Client: The target is CheD, a probable chemoreceptor glutamine deamidase from a Chloroflexota bacterium, and the binder is a 74-residue minibinder.
Target sequence: MPRSAAARPVSLSGLKAPVVVGLGEAHALKAEPGVDAALVAYGLGSCVALCLWDAQARVAGMAHIVVPGEDPNGAPNPRFARSALPALVSVMRAYGSRGESRRLIARLVGGAQVLPMIDRNAFAPVGDANSLALREALADAGVTIHAQDLGGGSGRSVWFDPRDGGQVRVRAIGSDDRYL
Starting binder, the first parent: MTEEEKKALRKKLEIIILKLYLFKNAYSQILWLIKYRPEYVSPEFAKNNKELIKKKIEEAKKELKETIEERDSV

This is the structural model for those sequences.
Amino acid sequence: MPRSAAARPVSLSGLKAPVVVGLGEAHALKAEPGVDAALVAYGLGSCVALCLWDAQARVAGMAHIVVPGEDPNGAPNPRFARSALPALVSVMRAYGSRGESRRLIARLVGGAQVLPMIDRNAFAPVGDANSLALREALADAGVTIHAQDLGGGSGRSVWFDPRDGGQVRVRAIGSDDRYL
Amino acid sequence: MTEEEKKALRKKLEIIILKLYLFKNAYSQILWLIKYRPEYVSPEFAKNNKELIKKKIEEAKKELKETIEERDSV
């Protein structure tokens, strides 16, 4: 049960009240006076966080994408890289976003290869597959990608506070925080 | 303990906790890949990685316990 102390701007950034975006989930937050909350995706390996910013509505949205490809029924679904965008937009509409692609700015985080993996058939790494599928879906929808922190071998966590002007904070193992 | 030792212990705890999130997420992801994109996950790959991940989770839990005990022993 966080209190006003967790909202202090000079406090450690990790004191903000988190809304955890779990695997295959999508959540949104609107910037409101007196509300100190951030969306968080912890422990991104080959998963990708899709972070969408609607500056006009002041709504942040985040989806935790797990599986390359599309929902088997063609439905909006944040679990799938090619189906996540419409699912996340739907959630953001509930917070007041109009969901128009031209007004949405994307930031992408994750898609790493953290564990050594032996692949019998030389398939593409899952992180790269998630990242490519998501980037293609965003391009097809006309959603601008402002920045990305994808690939590599390091796991990441990402925080998205709607009061930070669309920026996201990324923490990788053994590194100082970065902003995108 | 010194301030330098306190800082090192906090950093160590952060790393362990991030590892736990990473490994648990990876395990769950393998299950979803088996179901929806089995071309990414041969049965041998799935077995070996699930076993490796379980081992890594147990190692991280042990490391966490030891690190907390070290913090509390002073």

Consultant: Every statement about binding here rests on a computed estimate of the interface, and the structures are modelled too, so nothing has been measured.

Client: Start with F23L. F23 sits on the binder's first helix and packs against the target's L115. Is any binding benefit predicted from losing the ring?

Consultant: No benefit, and no harm either: the mutant is predicted to be level with the parent, which stays as it is. L23 makes no steady contact with the target. Leucine is still greasy but smaller than phenylalanine, which probably explains the lost contact. The contacts don't say why losing it costs nothing.

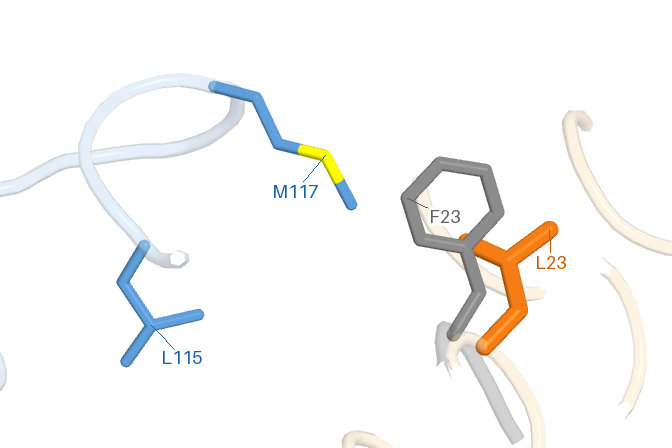
Close-up of F23L, with the old side chain in gray, the new one in orange and the target's L115 and M117 in blue. Each close-up shows one of several predicted models, with close polar atoms joined by dashes; some don't hold up in repeat predictions, and the text doesn't count them.

Client: Next, N25G, also on helix 1. N25 rests on the target's L23, and its side chain hydrogen-bonds to the backbone of the target's Y42 and G43. Is the substitution likely to strengthen binding?

Consultant: No, it is predicted to be neutral, and N25 stays. Glycine has no side chain to make those hydrogen bonds, and only a faint touch on the target's L23 remains. The binder's L22 also loses the target's G155, while its W32 picks up L23. That new contact may offset part of the loss, but the contacts don't fully explain a level result.

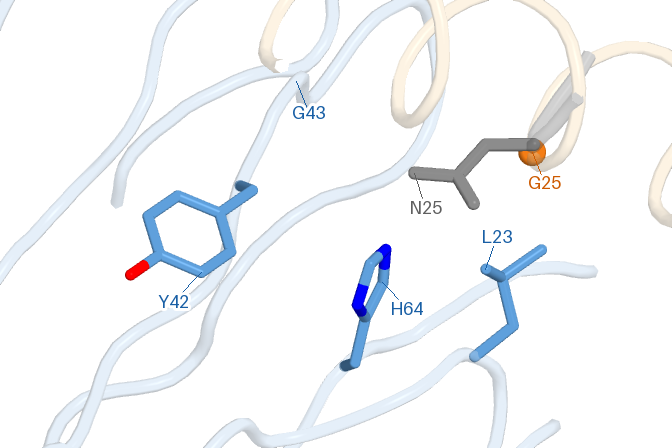
Close-up of N25G, with the target's L23, Y42, G43 and H64.

Client: Now L33Y, further along helix 1, where L33 packs on the target's V126. Would the mutant be expected to bind the target any differently from the parent?

Consultant: Yes, more weakly, by prediction, so L33 is kept. Y33 actually touches more: it packs on the target's F123 and V126, and its side chain hydrogen-bonds to the backbone of V66. But the whole pose shifts. The binder's Q29 loses its own hydrogen bond to the V66 backbone, and Y36 comes away from the target's P72. Tyrosine is bulkier than leucine, so it probably gains its contacts at its neighbours' expense.

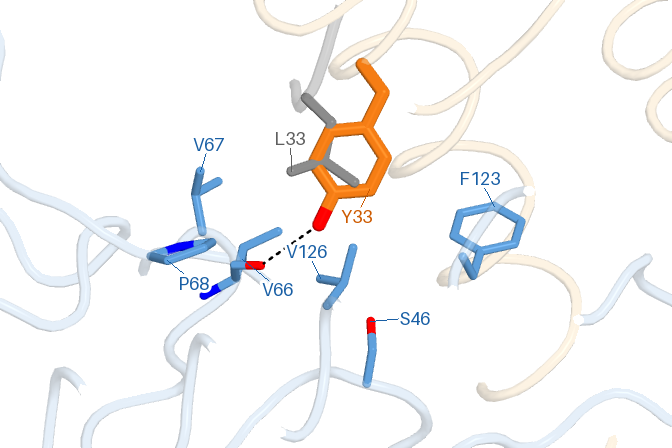
Close-up of L33Y, with the target's S46, V66, V67, P68, F123 and V126.

Client: Then a triple, K19N/S28E/Y40F. On helix 1, K19 has no steady contact and S28 only grazes the target's L23. Y40, in the loop after that helix, packs on the target's P68, V126 and A129. Is the triple predicted to undermine what the parent already does well?

Consultant: No, it is predicted to build on it, with a plain gain, so all three substitutions are carried forward in a new parent. N19 now packs on the target's I173, E28 packs on L23, and F40 keeps all three of Y40's contacts. The binder's L18 also reaches the target's Y42. Losing the tyrosine's hydroxyl may suit the greasy surroundings of position 40, but the three changes came together, so none can be given the credit.

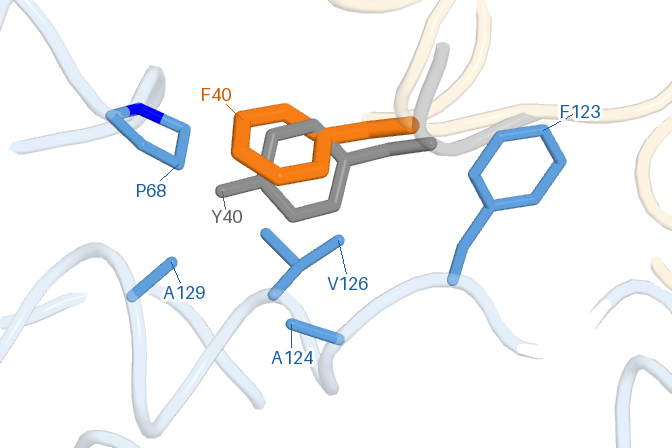
Close-up of Y40F from the triple mutant, with the target's P68, F123, A124, V126 and A129.

Client: On the second helix, L52 packs on the target's P116. Is any benefit predicted from L52I?

Consultant: None, and no harm: it is predicted to match the parent, which keeps L52. I52 only brushes P116. The two side chains are equally greasy and the same size, differing only in where they branch, so a small effect is unsurprising.

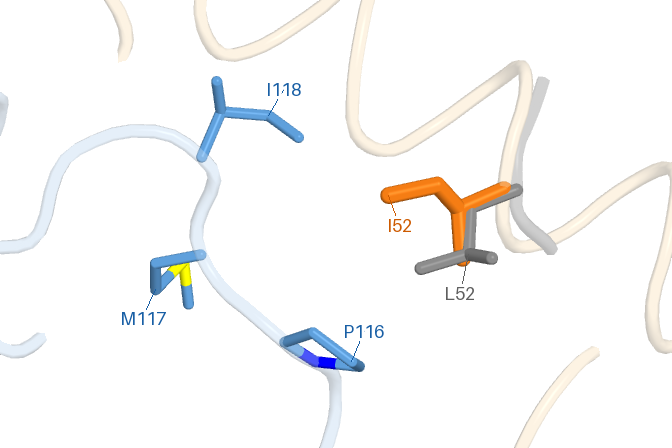
Close-up of L52I, with the target's P116, M117 and I118.

Client: E39W is in the loop, where E39 has no steady contact with the target. Is a large aromatic there likely to strengthen binding?

Consultant: Probably not; the prediction is neutral, and E39 stays. W39 finds no steady contact either, so its size and greasiness seem to go unused. The one gain is next door, where the side chain of the binder's R37 hydrogen-bonds to the backbone of the target's E70.

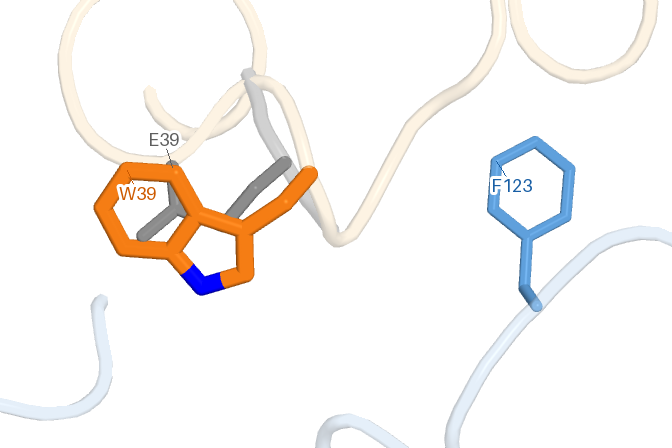
Close-up of E39W, with the target's F123.

Client: Back on helix 2, N49 packs on the target's L115 and M117. Would N49T be expected to leave the binder binding any differently from the parent?

Consultant: No, essentially no differently, by prediction, and the parent is unchanged. T49 barely meets M117. On helix 1, the binder's L18 loses the target's Y42, and N19 and L22 both lose I173, while F23 gains L115. Threonine is still polar, like asparagine, which may be why the swap is tolerated.

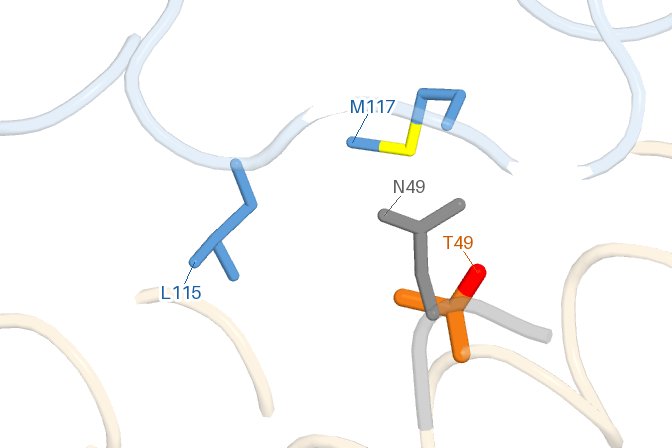
Close-up of N49T, with the target's L115 and M117.

Client: Same position, same old contacts, but N49V. Is it predicted to undermine what the parent does well?

Consultant: Yes, the prediction is plainly weaker, so N49 remains. V49 has no steady contact with the target, and the binder's N19 and L22 again lose I173. Gains elsewhere, with I30 on the target's F123 and a backbone-to-backbone hydrogen bond between F40 and A124, don't rescue it. Valine is close to threonine in size but lacks its hydroxyl, so some polarity at 49 may matter, though the contacts alone don't prove it.

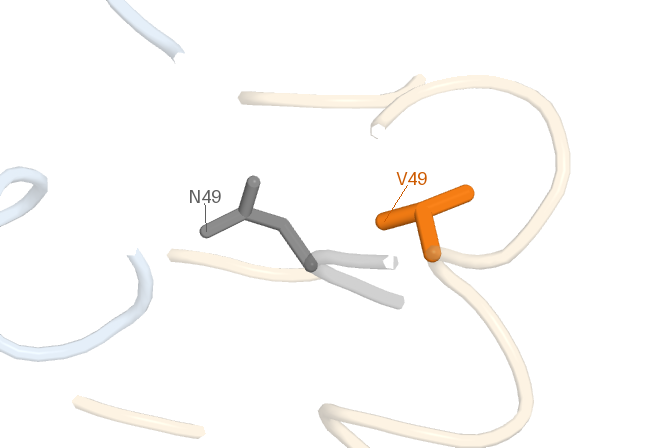
N49V, with the old binder laid onto the new pose; no target residue is close enough to be drawn.

Client: Y21Q, then. Y21 is on helix 1 and packs on the target's Y42. Is any binding benefit predicted?

Consultant: Yes, a plain one, and Y21Q joins the parent. Q21 still packs on Y42, so a smaller, polar side chain can hold that contact. Elsewhere, the binder's F23 now packs on the target's M117, Y27 on I118 and I30 on L115. There are losses too: E14's salt bridge with the target's R171, E28's contact with L23 and I53's with L115. The gain may come from the greasy contacts along helix 1, but that is only an inference.

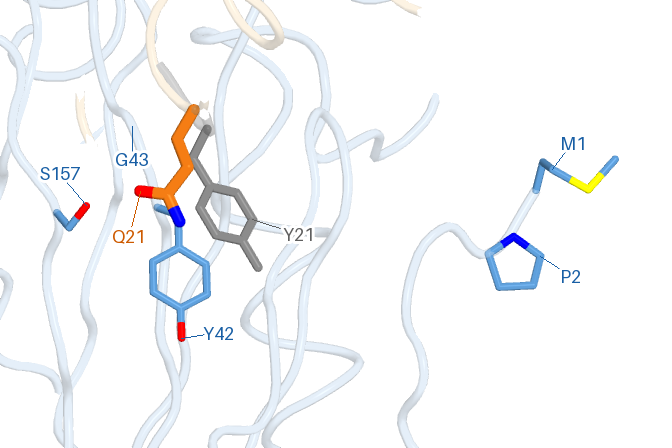
Close-up of Y21Q, with the target's M1, P2, Y42, G43 and S157.

Client: Return to position 33 with L33A. In the current parent, L33 still packs on the target's V126. Is the substitution likely to strengthen binding?

Consultant: No, it is predicted to weaken it badly, so L33 stays. A33 barely reaches the target's V67 and loses V126. The binder's F23, Y27 and I30 also lose M117, I118 and L115 respectively. Alanine is probably too small to fill the space that leucine fills. With L33Y also predicted to be weaker, leucine's size looks close to what this spot wants.

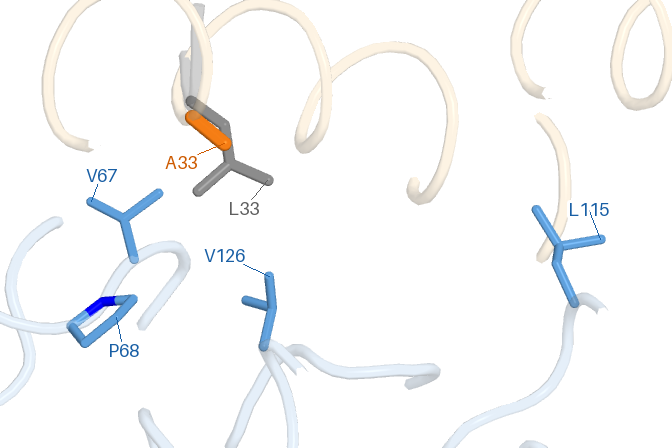
Close-up of L33A, with the target's V67, P68, L115 and V126.

Client: R37Q is in the loop. R37 packs on the target's V67 and P68, and its side chain hydrogen-bonds to the P68 backbone. Would the mutant be expected to bind any differently?

Consultant: No, it is predicted to be on a par with the parent, which keeps R37. Q37 still packs on V67 and P68, and its side chain hydrogen-bonds to the backbone of G69 instead. Glutamine is polar but uncharged, so arginine's positive charge is probably not essential here.

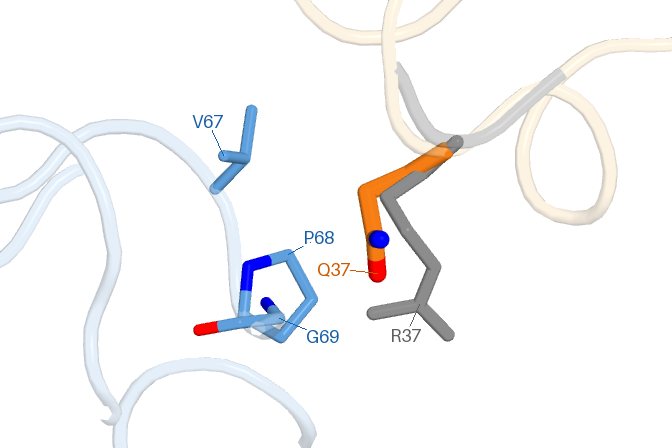
Close-up of R37Q, with the target's V67, P68 and G69.

Client: Now F40Q. In this parent, F40 packs on the target's P68, A124, V126 and A129, and its backbone hydrogen-bonds with the backbone of A124. Does the prediction say the substitution undermines that?

Consultant: Yes, severely, so F40 stays. Q40 packs only on the target's F123; the other four contacts and the backbone hydrogen bond are gone. The binder's F23, Y27 and I30 lose their newer contacts too. E14 regains its salt bridge with the target's R171, but that doesn't make up for it. A polar side chain is probably a poor match for this mostly greasy patch.

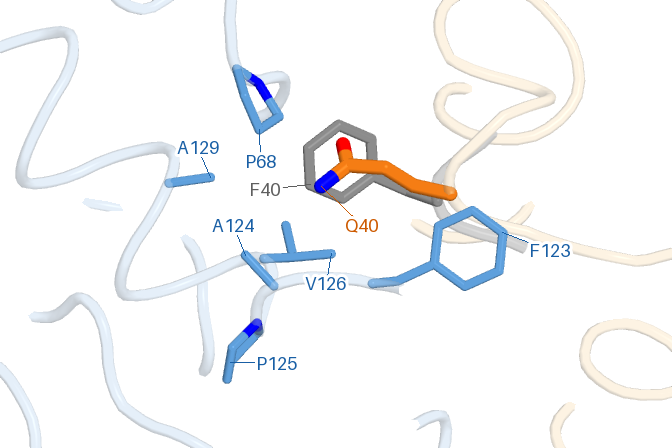
Close-up of F40Q, with the target's P68, F123, A124, P125, V126 and A129.

Client: F40I keeps the position greasy but drops the ring, with the same old contacts at stake. Is any benefit predicted?

Consultant: None; it is a predicted liability, though a smaller one than F40Q, and the parent holds. I40 barely touches the target's F123 and V126, and the backbone hydrogen bond with A124 is lost. Isoleucine is greasy but smaller and not aromatic, so greasiness alone is probably not enough here.

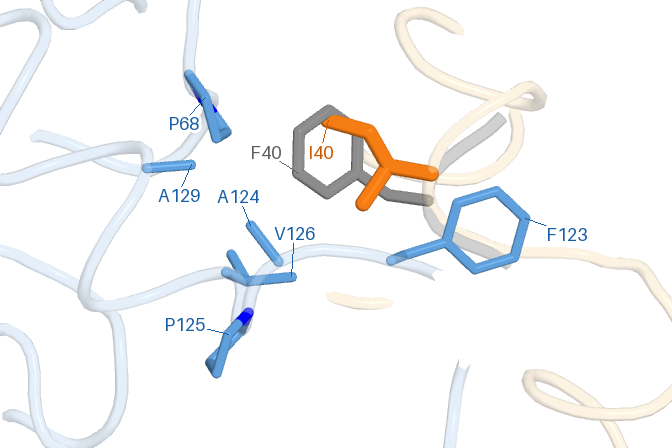
Close-up of F40I, with the target's P68, F123, A124, P125, V126 and A129.

Client: F45Y is on helix 2, where F45 packs on the target's D119, A122 and F123. Is the added hydroxyl likely to strengthen binding?

Consultant: No, the prediction is plainly weaker, and F45 is kept. Y45 only grazes D119, losing A122 and F123, while the binder's F23 and Y27 lose M117 and I118. The hydroxyl makes the ring larger and more polar, which probably suits this spot less well.

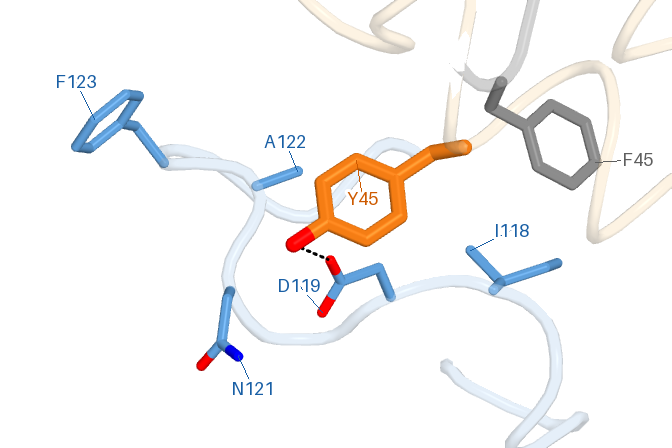
Close-up of F45Y, with the target's I118, D119, N121, A122 and F123.

Client: L18F, on helix 1: L18 packs on the target's I173. Would the mutant be expected to bind any differently from the parent?

Consultant: Yes, more strongly, by a plain predicted margin, and L18F is carried forward. F18 keeps I173 and adds the target's G155 and R156, while the binder's I15 also comes to pack on I173. The larger aromatic side chain probably covers more of the target's surface.

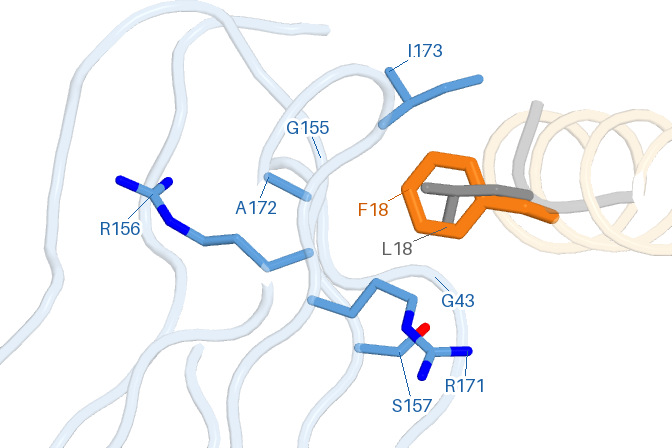
Close-up of L18F, with the target's G43, G155, R156, S157, R171, A172 and I173.

Client: And F40N, in this newest parent, where F40 still has its four packing contacts and its backbone hydrogen bond with the target's A124. Is it predicted to undermine them?

Consultant: Yes, and by a large margin, so F40 stays. N40 barely touches the target's F123 and keeps none of those contacts. The binder's F23 and Y27 lose theirs as well. Asparagine is small and polar, probably the wrong character for this patch, much as with F40Q.

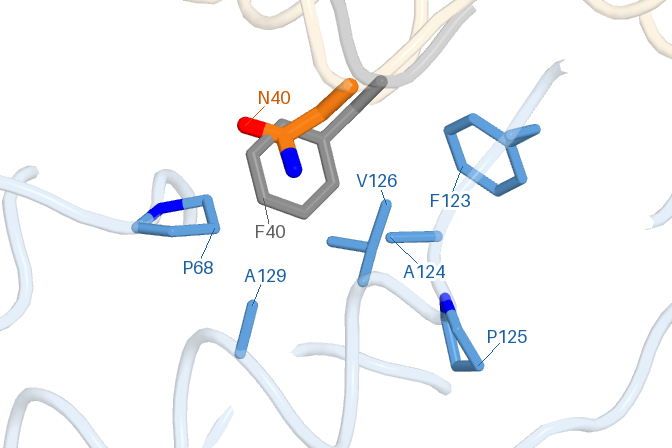
Close-up of F40N, with the target's P68, F123, A124, P125, V126 and A129.

Client: Which design stands at the end?

Consultant: The parent from L18F, which carries L18F/K19N/Y21Q/S28E/Y40F and is predicted to bind far better than the starting binder.
Final binder: MTEEEKKALRKKLEIIIFNLQLFKNAYEQILWLIKYRPEFVSPEFAKNNKELIKKKIEEAKKELKETIEERDSV

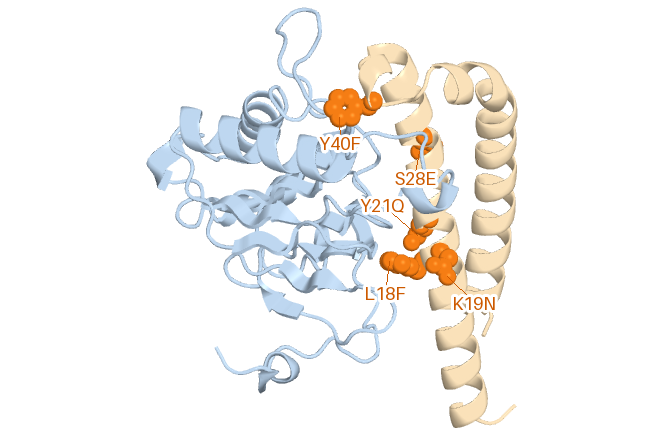
The whole final complex, with the target in pale blue, the binder in pale orange and the side chains that differ from the start as orange spheres.

Client: So what does this target want from a binder?

Consultant: The predictions favor a greasy first helix with an aromatic anchor just after it. Position 40 is the clearest case: phenylalanine sits among the target's P68, A124, V126 and A129, and glutamine, asparagine and isoleucine are all predicted to be worse, the polar pair by far. Whether phenylalanine beats the original tyrosine is less certain, because that swap came with two others.

Position 33 wants leucine, against the target's V126; alanine and tyrosine both lose ground. Position 45 favors phenylalanine over tyrosine, and position 18 favors phenylalanine over leucine, near the target's G155, R156 and I173. Position 21 does better with glutamine than tyrosine, beside the target's Y42.

Elsewhere there is more freedom. Position 49 accepts asparagine or threonine but not valine, and position 37 accepts arginine or glutamine, both able to reach the target's backbone. F23L and N25G are predicted to be neutral, but they were tried only in the starting binder, so those positions may matter more in the final one. The things to avoid are polar side chains at 40, a side chain too small or too bulky at 33, and the assumption that more contacts at one residue mean a better design: L33Y gains contacts and is still predicted to bind more weakly.